The target is a bacterial histidinol-phosphatase.

Target sequence: MLPEARQKELKAFAEKLADIARRVLVAAHARVDTEVEIKSDGTPVTVADKEAERQMRAAIKQAYPDHGILGEEFGPENVDAEYCWVLDPIDGTKSFLSRVPLYVTLIGLRHEGKPVLGIIDQPMLCERIVGDNRTCELNGRPVRVAEVAMKDAVVVSTDLDNVRRLHRDVRWNRLADSVAHVRTWGDGYGHLLVASGRAHVVADPIMNPWDLVPVLPVLRGAGAVVTSWDGGDPIKAGNIIAAAPKLHAEVMRTLRE

Starting minibinder sequence: MTEEERKEKLREIIERAKKGDEEAIEELLAIMRRAGGRFLARKAREKLAEENADARKIIEELLKAYAEYERKAGFRDFESFDEMLDYLAKRVR

The predicted pose of the binder on its target:
Amino acid sequence: MLPEARQKELKAFAEKLADIARRVLVAAHARVDTEVEIKSDGTPVTVADKEAERQMRAAIKQAYPDHGILGEEFGPENVDAEYCWVLDPIDGTKSFLSRVPLYVTLIGLRHEGKPVLGIIDQPMLCERIVGDNRTCELNGRPVRVAEVAMKDAVVVSTDLDNVRRLHRDVRWNRLADSVAHVRTWGDGYGHLLVASGRAHVVADPIMNPWDLVPVLPVLRGAGAVVTSWDGGDPIKAGNIIAAAPKLHAEVMRTLRE
Amino acid sequence: MTEEERKEKLREIIERAKKGDEEAIEELLAIMRRAGGRFLARKAREKLAEENADARKIIEELLKAYAEYERKAGFRDFESFDEMLDYLAKRVR
């Protein structure tokens, strides 16, 4: 838990990082002939993704040379440091490559290994949600999760093939039959929707730590109960269920039965 | 595909990749990228493109580097190679 002055300083800096990424990504999205760099590793890697991470890393090194950085494109740097930034400039690369404007930038900060601040920045819709485990703001306005009855809930999940493959369809179908809608407004944007009360349950059956570290302070700051699908630690399990407390309990009961 | 079937498929992919099977190498690197190992997959691909590349050595180094990466990053500490396979098998398609 950070002192108030330190928290304010680091939050302001995290928003600068989001501004850097937004400028790069908005420009890249507008280009008709956006270059997709395919390296010898066989993965489509956008020039924009690497450029955004490069610029954010440069800003961190200039302002906080003793902070660590974990980024998907350039790997770990000084990760044992007291403060460590966790960067994913484009969460939803498939959306980015198809020009679907639902990808986001994820920025997390760990203090002594614990997530203490997170940003989900949607550059194309100009939506930025920031959370610190206690509070959550969308574009500077306080937001929180919404409690709704199960039958009125909107569930978001990134990839229904992963839901089917990994968690067996019987339990998932029970949940899907109990709620108002299931939608694939996924990746980090789905977590923003739930944290701001615009959707109600996020249920992602598989996530990597890069995706989890930034969203945990946001969801918790918005008042969500956040667990794995088995009720434990999302980072350890690599999956997440998040919703307002009463709804979360109902979802977990349904998935268990 | 069951969890055990995915794990066995992963074992087959790894052994074929160690023998230089390009299709298996490509699939293993895709699994690594889906598991958050994009940086490591890129480094392995670069080494595989070098003259006289030793596929077995490079694939073995990749798997060890993945475990060390997860430990160093503070995400998880695999107690065995088998435990790492359980985790990676979730990314088998």
């Amino acid at each position: 838990m950070l002192p108030e002055a330190r928290q304010k300083e680091l939050k302001a800096f995290a928003e600068k990082l989001a501004d850097i990424a937004r400028r790069v990504l908005v420009a890249a999205h507008a280009r008709v002939d956006t270059e997709v760099e395919i390296k010898s590793d066989g993965t489509p890697v956008t020039v924009a993704d690497k450029e955004a991470e490069r610029q954010m890393r440069a800003a961190i090194k200039q302002a906080y040379p003793d902070h660590g950085i974990l980024g998907e494109e350039f790997g770990p740097e000084n990760v044992d440091a007291e403060y460590c930034w966790v960067l994913d400039p484009i969460d939803g690369t498939k959306s980015f490559l198809s020009r679907v404007p639902l990808y986001v930038t994820l920025i997390g900060l760990r203090h002594e290994g614990k997530p203490v601040l997170g940003i989900i920045d949607q550059p194309m819709l100009c939506e930025r949600i920031v959370g610190d485990n206690r509070t959550c703001e969308l574009n500077g306005r306080p937001v929180r999760v919404a409690e709704v009855a199960m039958k009125d809930a909107v569930v978001v999940s990134t990839d229904l093939d992963n839901v089917r493959r990994l968690h067996r369809d019987v339990r998932w179908n029970r949940l899907a039959d109990s709620v108002a809608h299931v939608r694939t407004w996924g990746d980090g944007y789905g977590h923003l929707l739930v944290a701001s009360g615009r959707a109600h349950v996020v249920a992602d059956p598989i996530m990597n730590p890069w995706d989890l570290v930034p969203v945990l302070p946001v969801l918790r700051g918005a008042g969500a109960v956040v667990t794995s699908w088995d009720g434990g630690d999302p980072i350890k399990a690599g999956n997440i269920i998040a919703a307002a407390p009463k709804l979360h309990a109902e979802v977990m009961r349904t998935l268990r039965e | 595909m069951t969890e055990e079937e995915r794990k066995e498929k992963l074992r087959e992919i790894i052994e074929r990749a160690k023998k230089g099977d390009e299709e298996a190498i490509e699939e293993l690197l895709a699994i690594m990228r889906r598991a958050g190992g994009r940086f490591l997959a890129r480094k392995a691909r670069e080494k595989l493109a070098e003259e006289n590349a030793d596929a077995r050595k490079i694939i073995e180094e990749l798997l060890k580097a993945y475990a060390e990466y997860e430990r160093k990053a503070g995400f998880r500490d695999f107690e065995s190679f088998d435990e790492m396979l359980d985790y990676l098998a979730k990314r088998v398609r």

All structures and binding effects here are computed estimates, not measurements.

## Candidate 1: F75I and R76Q

Q: In a binder loop, F75 rests against target L70 and P209, and R76 hydrogen-bonds to target I235's backbone. Is F75I with R76Q an upgrade or a downgrade?

A: A predicted downgrade, so the starting design remains the baseline. Q76 bonds to the backbone of target I235 and K236. I75 touches target P209 and W210 but loses L70, suggesting that it fills this hydrophobic patch less well.

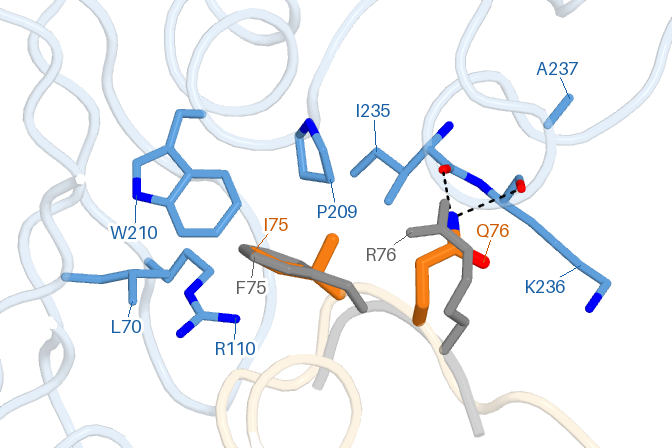
F75I and R76Q near target L70, P209 and I235, with old side chains gray, new ones orange and target residues blue. Throughout, dashed lines are the polar contacts of just the one model drawn; only those that persist from model to model count as bonds in the text.

## Candidate 2: M1V and R33S

Q: Binder M1 grazes target R165, while R33, in helix 2, hydrogen-bonds to target D41 and T43. Are M1V and R33S likely to harm binding?

A: No, they are predicted to be neutral, and the baseline stays. V1 makes no steady contact and S33 only brushes target E72, so R33's bonds seem dispensable.

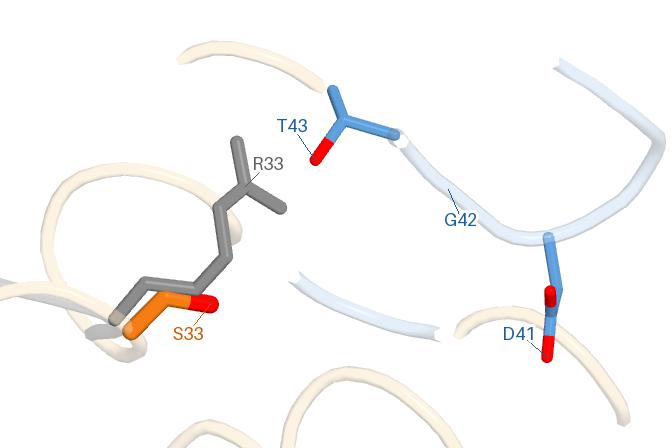
R33S beside target D41 and T43.

## Candidate 3: K90W and R91F

Q: In binder helix 5, K90 touches target L166 and bonds through its backbone to R165. Binder R91 touches target I206 and hydrogen-bonds to N208. What do K90W and R91F do to binding?

A: They impair predicted binding and are dropped. W90 keeps the old contacts and adds target R168, while F91 retains only target I206. Two bulky rings may suit this partly polar surface poorly.

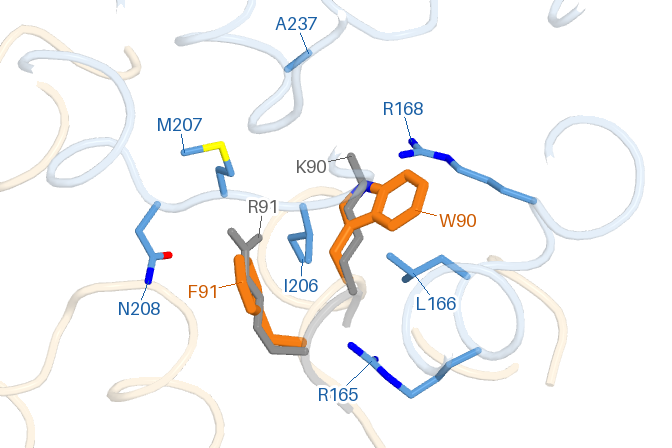
K90W and R91F near target L166, R168, I206 and N208.

## Candidate 4: F39W and E70M

Q: Binder F39, in helix 3, lies against target F74 and G75. Binder E70, in helix 4, has no steady contact. What are F39W and E70M likely to do to binding?

A: The prediction is that they enhance it, and both join the baseline. W39 additionally covers target P76 and M70 grazes target P209 and W210, though binder R76 loses its bond to target I235. The larger ring, the swap of charge for a nonpolar chain, or both may suit these hydrophobic surfaces.

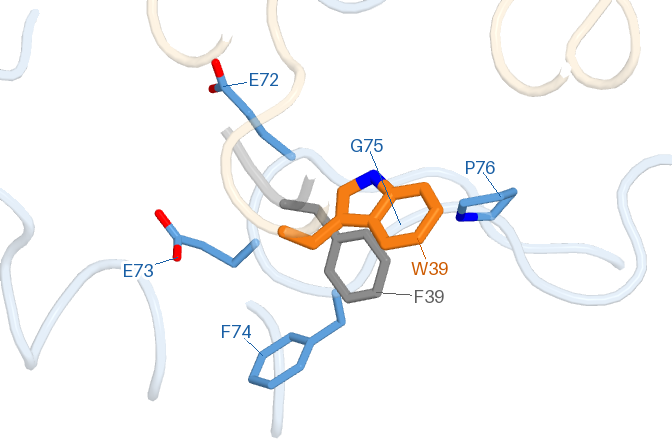
F39W against target F74, G75 and P76.

## Candidate 5: Y69V and A73M

Q: In binder helix 4, Y69 touches target L70, P76 and W210. Binder A73 touches target L70 and bonds through its backbone to R110. With Y69V and A73M, is binding tightened or loosened?

A: Tightened, according to the prediction, and both are carried forward. V69 keeps only target P76, while M73 adds packing against target V79, C84 and R110. Binder W39 gains a backbone bond with target E72, and binder M70 settles against target P209. Methionine plausibly fills empty space while valine lets the helices sit closer.

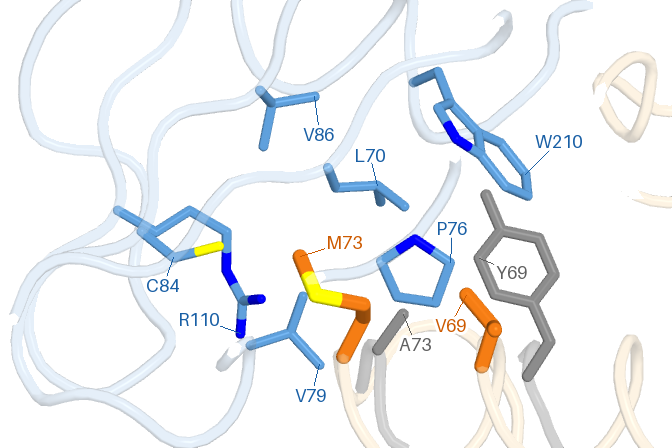
Y69V and A73M among target L70, P76, V79 and C84.

## Candidate 6: R38I and R76Q

Q: Binder R38, in helix 3, forms salt bridges with target D49, E72 and E73. Binder R76 now touches target K236 and bonds to its backbone. Is R38I with R76Q an upgrade or a downgrade?

A: Neither; the predicted move is sideways, and the baseline holds. I38 only leans on target E72, while Q76 bonds to the backbone of target I235 and K236. The salt bridges may contribute little once the cost of shedding water is paid.

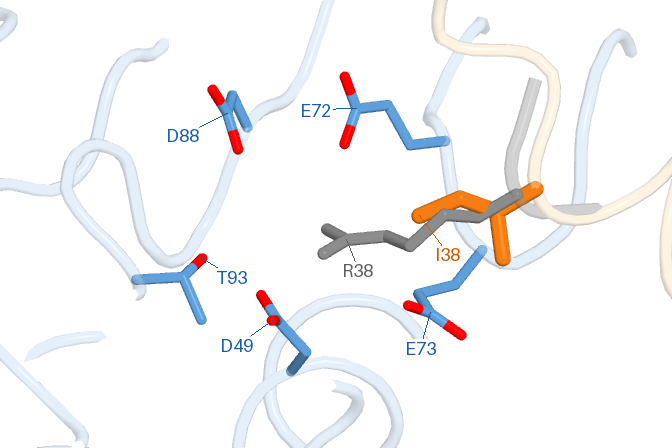
R38I facing target D49, E72 and E73.

## Candidate 7: M73D and V92S

Q: Binder M73 nestles among target L70, V79, C84 and R110. Near the binder's end, V92 bonds through its backbone to target R165. Are M73D and V92S likely to be harmful?

A: Yes, the predicted harm is large, and both are discarded. D73 loses packing against target C84 and R110, and S92 merely grazes target R165. New polar contacts from binder R91 and R93 do not compensate. Placing a carboxylate against hydrophobic side chains is the likeliest cause, though V92S may contribute.

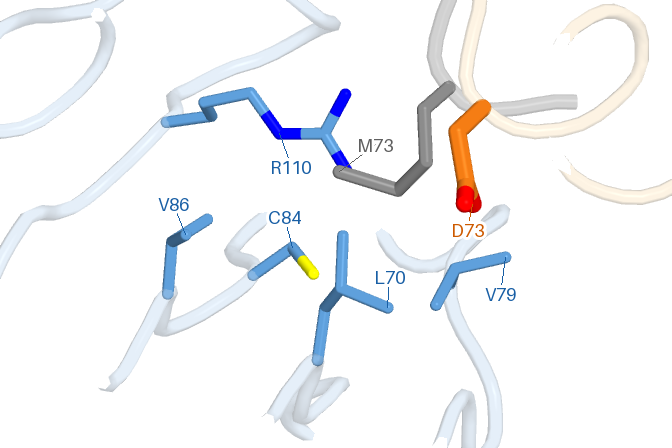
M73D among target L70, V79, C84 and R110.

## Candidate 8: R76P and R93M

Q: Binder R76 bonds to target K236's backbone, and the terminal R93 sits near the like charges of target K94 and R165. How do R76P and R93M affect binding?

A: They weaken it in the prediction, so neither is kept. P76 still touches target K236 without the bond, M93 brushes target R165, and binder V92 loses its bond there. Proline may distort the loop, or the altered tail may sit less well.

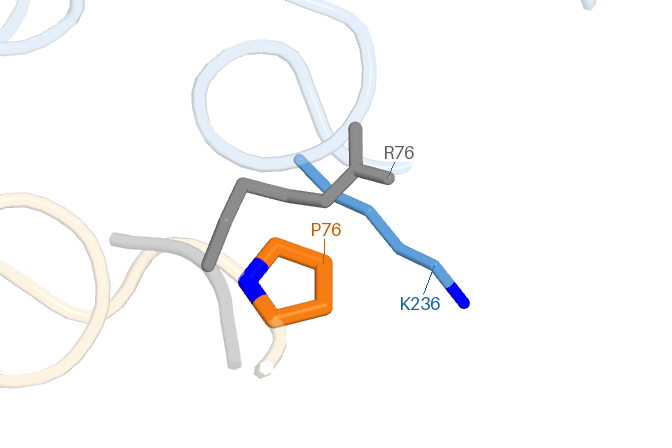
R76P beside target K236.

## Candidate 9: R34Q and R76M

Q: Binder R34, in helix 2, bonds through its backbone to target N208, and R76 bonds to target K236. What are R34Q and R76M likely to do?

A: Likely nothing to predicted binding, and the baseline stands. Q34 keeps the backbone bond, which needs no particular side chain. M76 touches target K236 without bonding, so that bond looks optional.

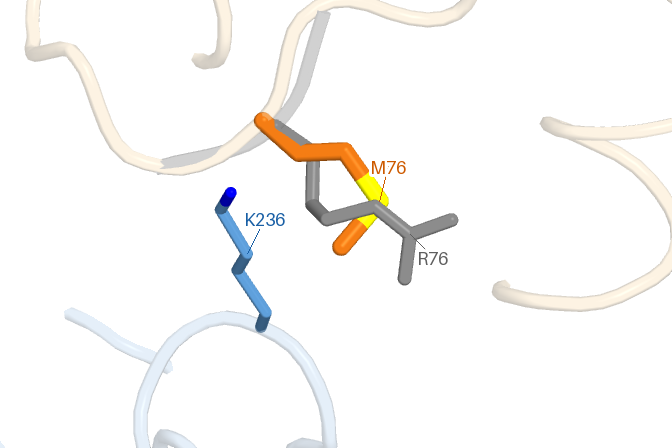
R76M beside target K236.

## Candidate 10: K72R and K90L

Q: Binder K72, in helix 4, leans on target V79, and K90 contacts target R165 and L166. With K72R and K90L, is binding tightened or loosened?

A: Seemingly neither, as modelled, so the baseline is unchanged. R72 adds a salt bridge to target D80, while L90 only skims target R165, L166 and I206. These changes may be minor or may cancel.

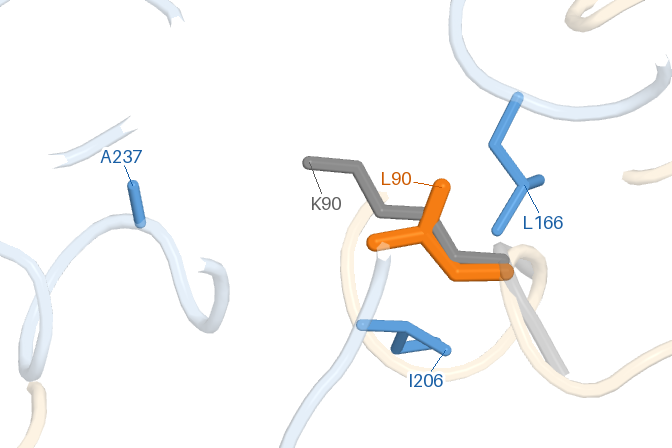
K90L near target L166 and I206.

## Candidate 11: V69Y and K90M

Q: Binder V69 touches target P76, and K90 contacts target R165 and L166. Is V69Y with K90M an upgrade or a downgrade?

A: A large predicted downgrade, which is not adopted. Y69 regains target L70 and W210, but binder W39 loses its backbone bond and packing with target E72. M90 keeps only the bond to target R165. Since K90L was tolerated, tyrosine is the stronger suspect, perhaps crowding the interface alongside binder M73.

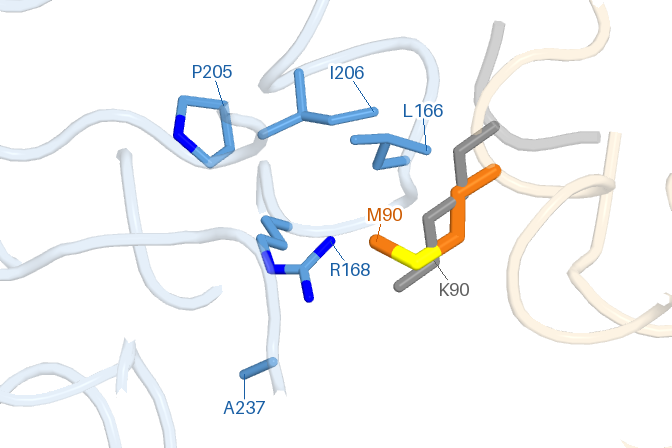
K90M near target L166 and I206.

## Candidate 12: L62M and E79K

Q: Neither binder L62, in helix 4, nor E79, in a loop, steadily touches the target. Are L62M and E79K likely to be harmful?

A: No, the expected effect is neutral, and the baseline remains. Neither replacement makes steady contact, which probably explains why even a charge reversal passes unnoticed.

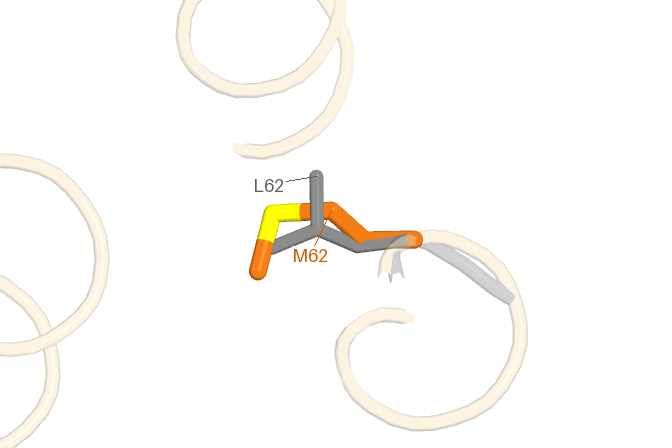
L62M, with no target residue close enough to draw.

## Candidate 13: A35F and R38E

Q: Binder A35, in helix 2, grazes target N208 and W210, and R38 pairs with target D49, E72 and E73. What do A35F and R38E do to binding?

A: They impair modelled binding and are left behind. F35 gains no firm contact, and E38 only brushes target E72 and E73. Since isoleucine was tolerated at 38, repulsion from the acidic cluster is a better explanation than lost salt bridges, although F35's bulk could also matter.

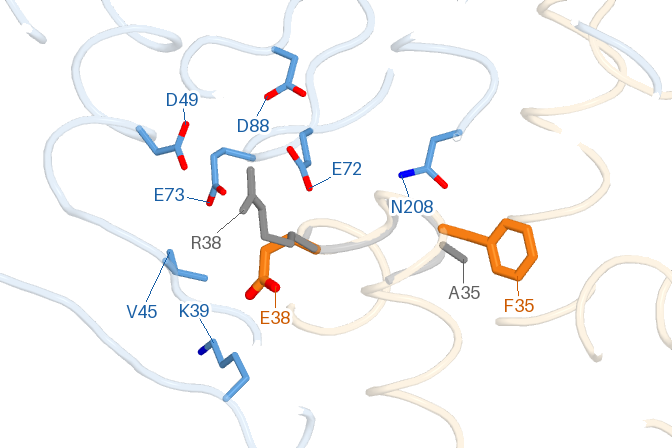
A35F and R38E near target D49, E72, E73 and N208.

## Candidate 14: R34L and R76Y

Q: Binder R34 bonds through its backbone to target N208, and R76 touches and bonds to target K236. What are R34L and R76Y likely to do?

A: No real change in binding is predicted, so the baseline stays. L34 preserves the backbone bond and Y76 lies against target K236. Both positions appear to accept quite different side chains.

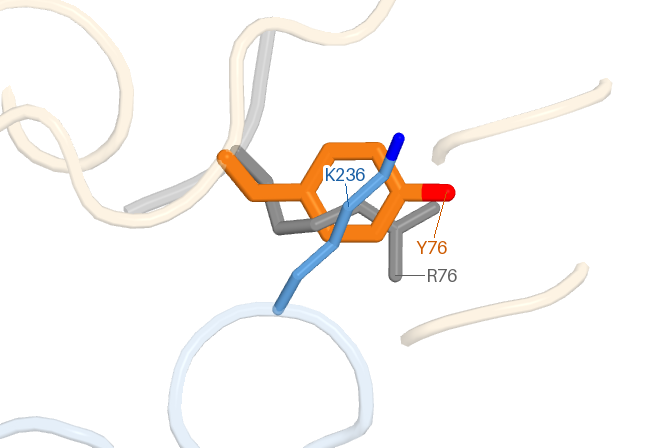
R76Y beside target K236.

## Candidate 15: K90Q and R91Y

Q: Binder K90 contacts target R165 and L166, while R91 touches target I206 and bonds to N208. With K90Q and R91Y, is binding tightened or loosened?

A: Neither, by the look of the prediction, and the baseline is retained. Q90 trades target L166 for I206 and a bond to A237's backbone. Y91 keeps only target I206. Losing the N208 bond is apparently tolerable, which points toward W90 as candidate 3's problem.

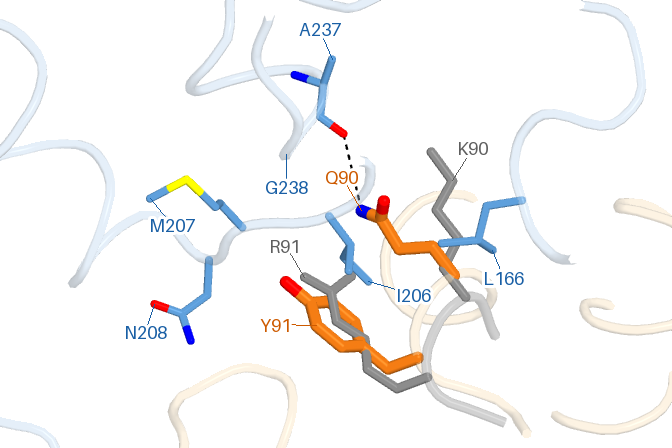
K90Q and R91Y near target I206, N208 and A237.

## What this target wants

The best design is candidate 5, carrying F39W, Y69V, E70M and A73M. Its modelled interface is confident, and its predicted binding is far better than the starting design's.

Final sequence: MTEEERKEKLREIIERAKKGDEEAIEELLAIMRRAGGRWLARKAREKLAEENADARKIIEELLKAYAEVMRKMGFRDFESFDEMLDYLAKRVR

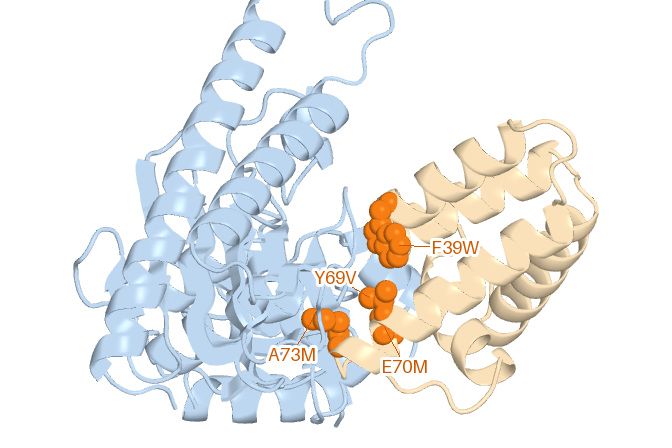
The final complex, with the target pale blue, the binder pale orange and the mutated side chains as orange spheres.

The predictions favor well-fitted hydrophobic side chains, though mutations came in pairs and individual credit is inferred. On the binder, that means a large aromatic at 39 over target F74 to P76, a small nonpolar residue at 69, and methionine at 70 against target P209 and W210. It also means a long nonpolar chain at 73 among target L70, V79 and C84, and phenylalanine at 75 against target L70, P209, V213 and I235.

Binder positions 33, 34, 62, 72, 76 and 79 look more forgiving, and 38 accepts arginine or isoleucine. The predictions argue against acids at 38 or 73, tyrosine at 69 alongside M73, and a smaller residue at 75. More tentatively, they disfavor proline at 76 and tryptophan at 90.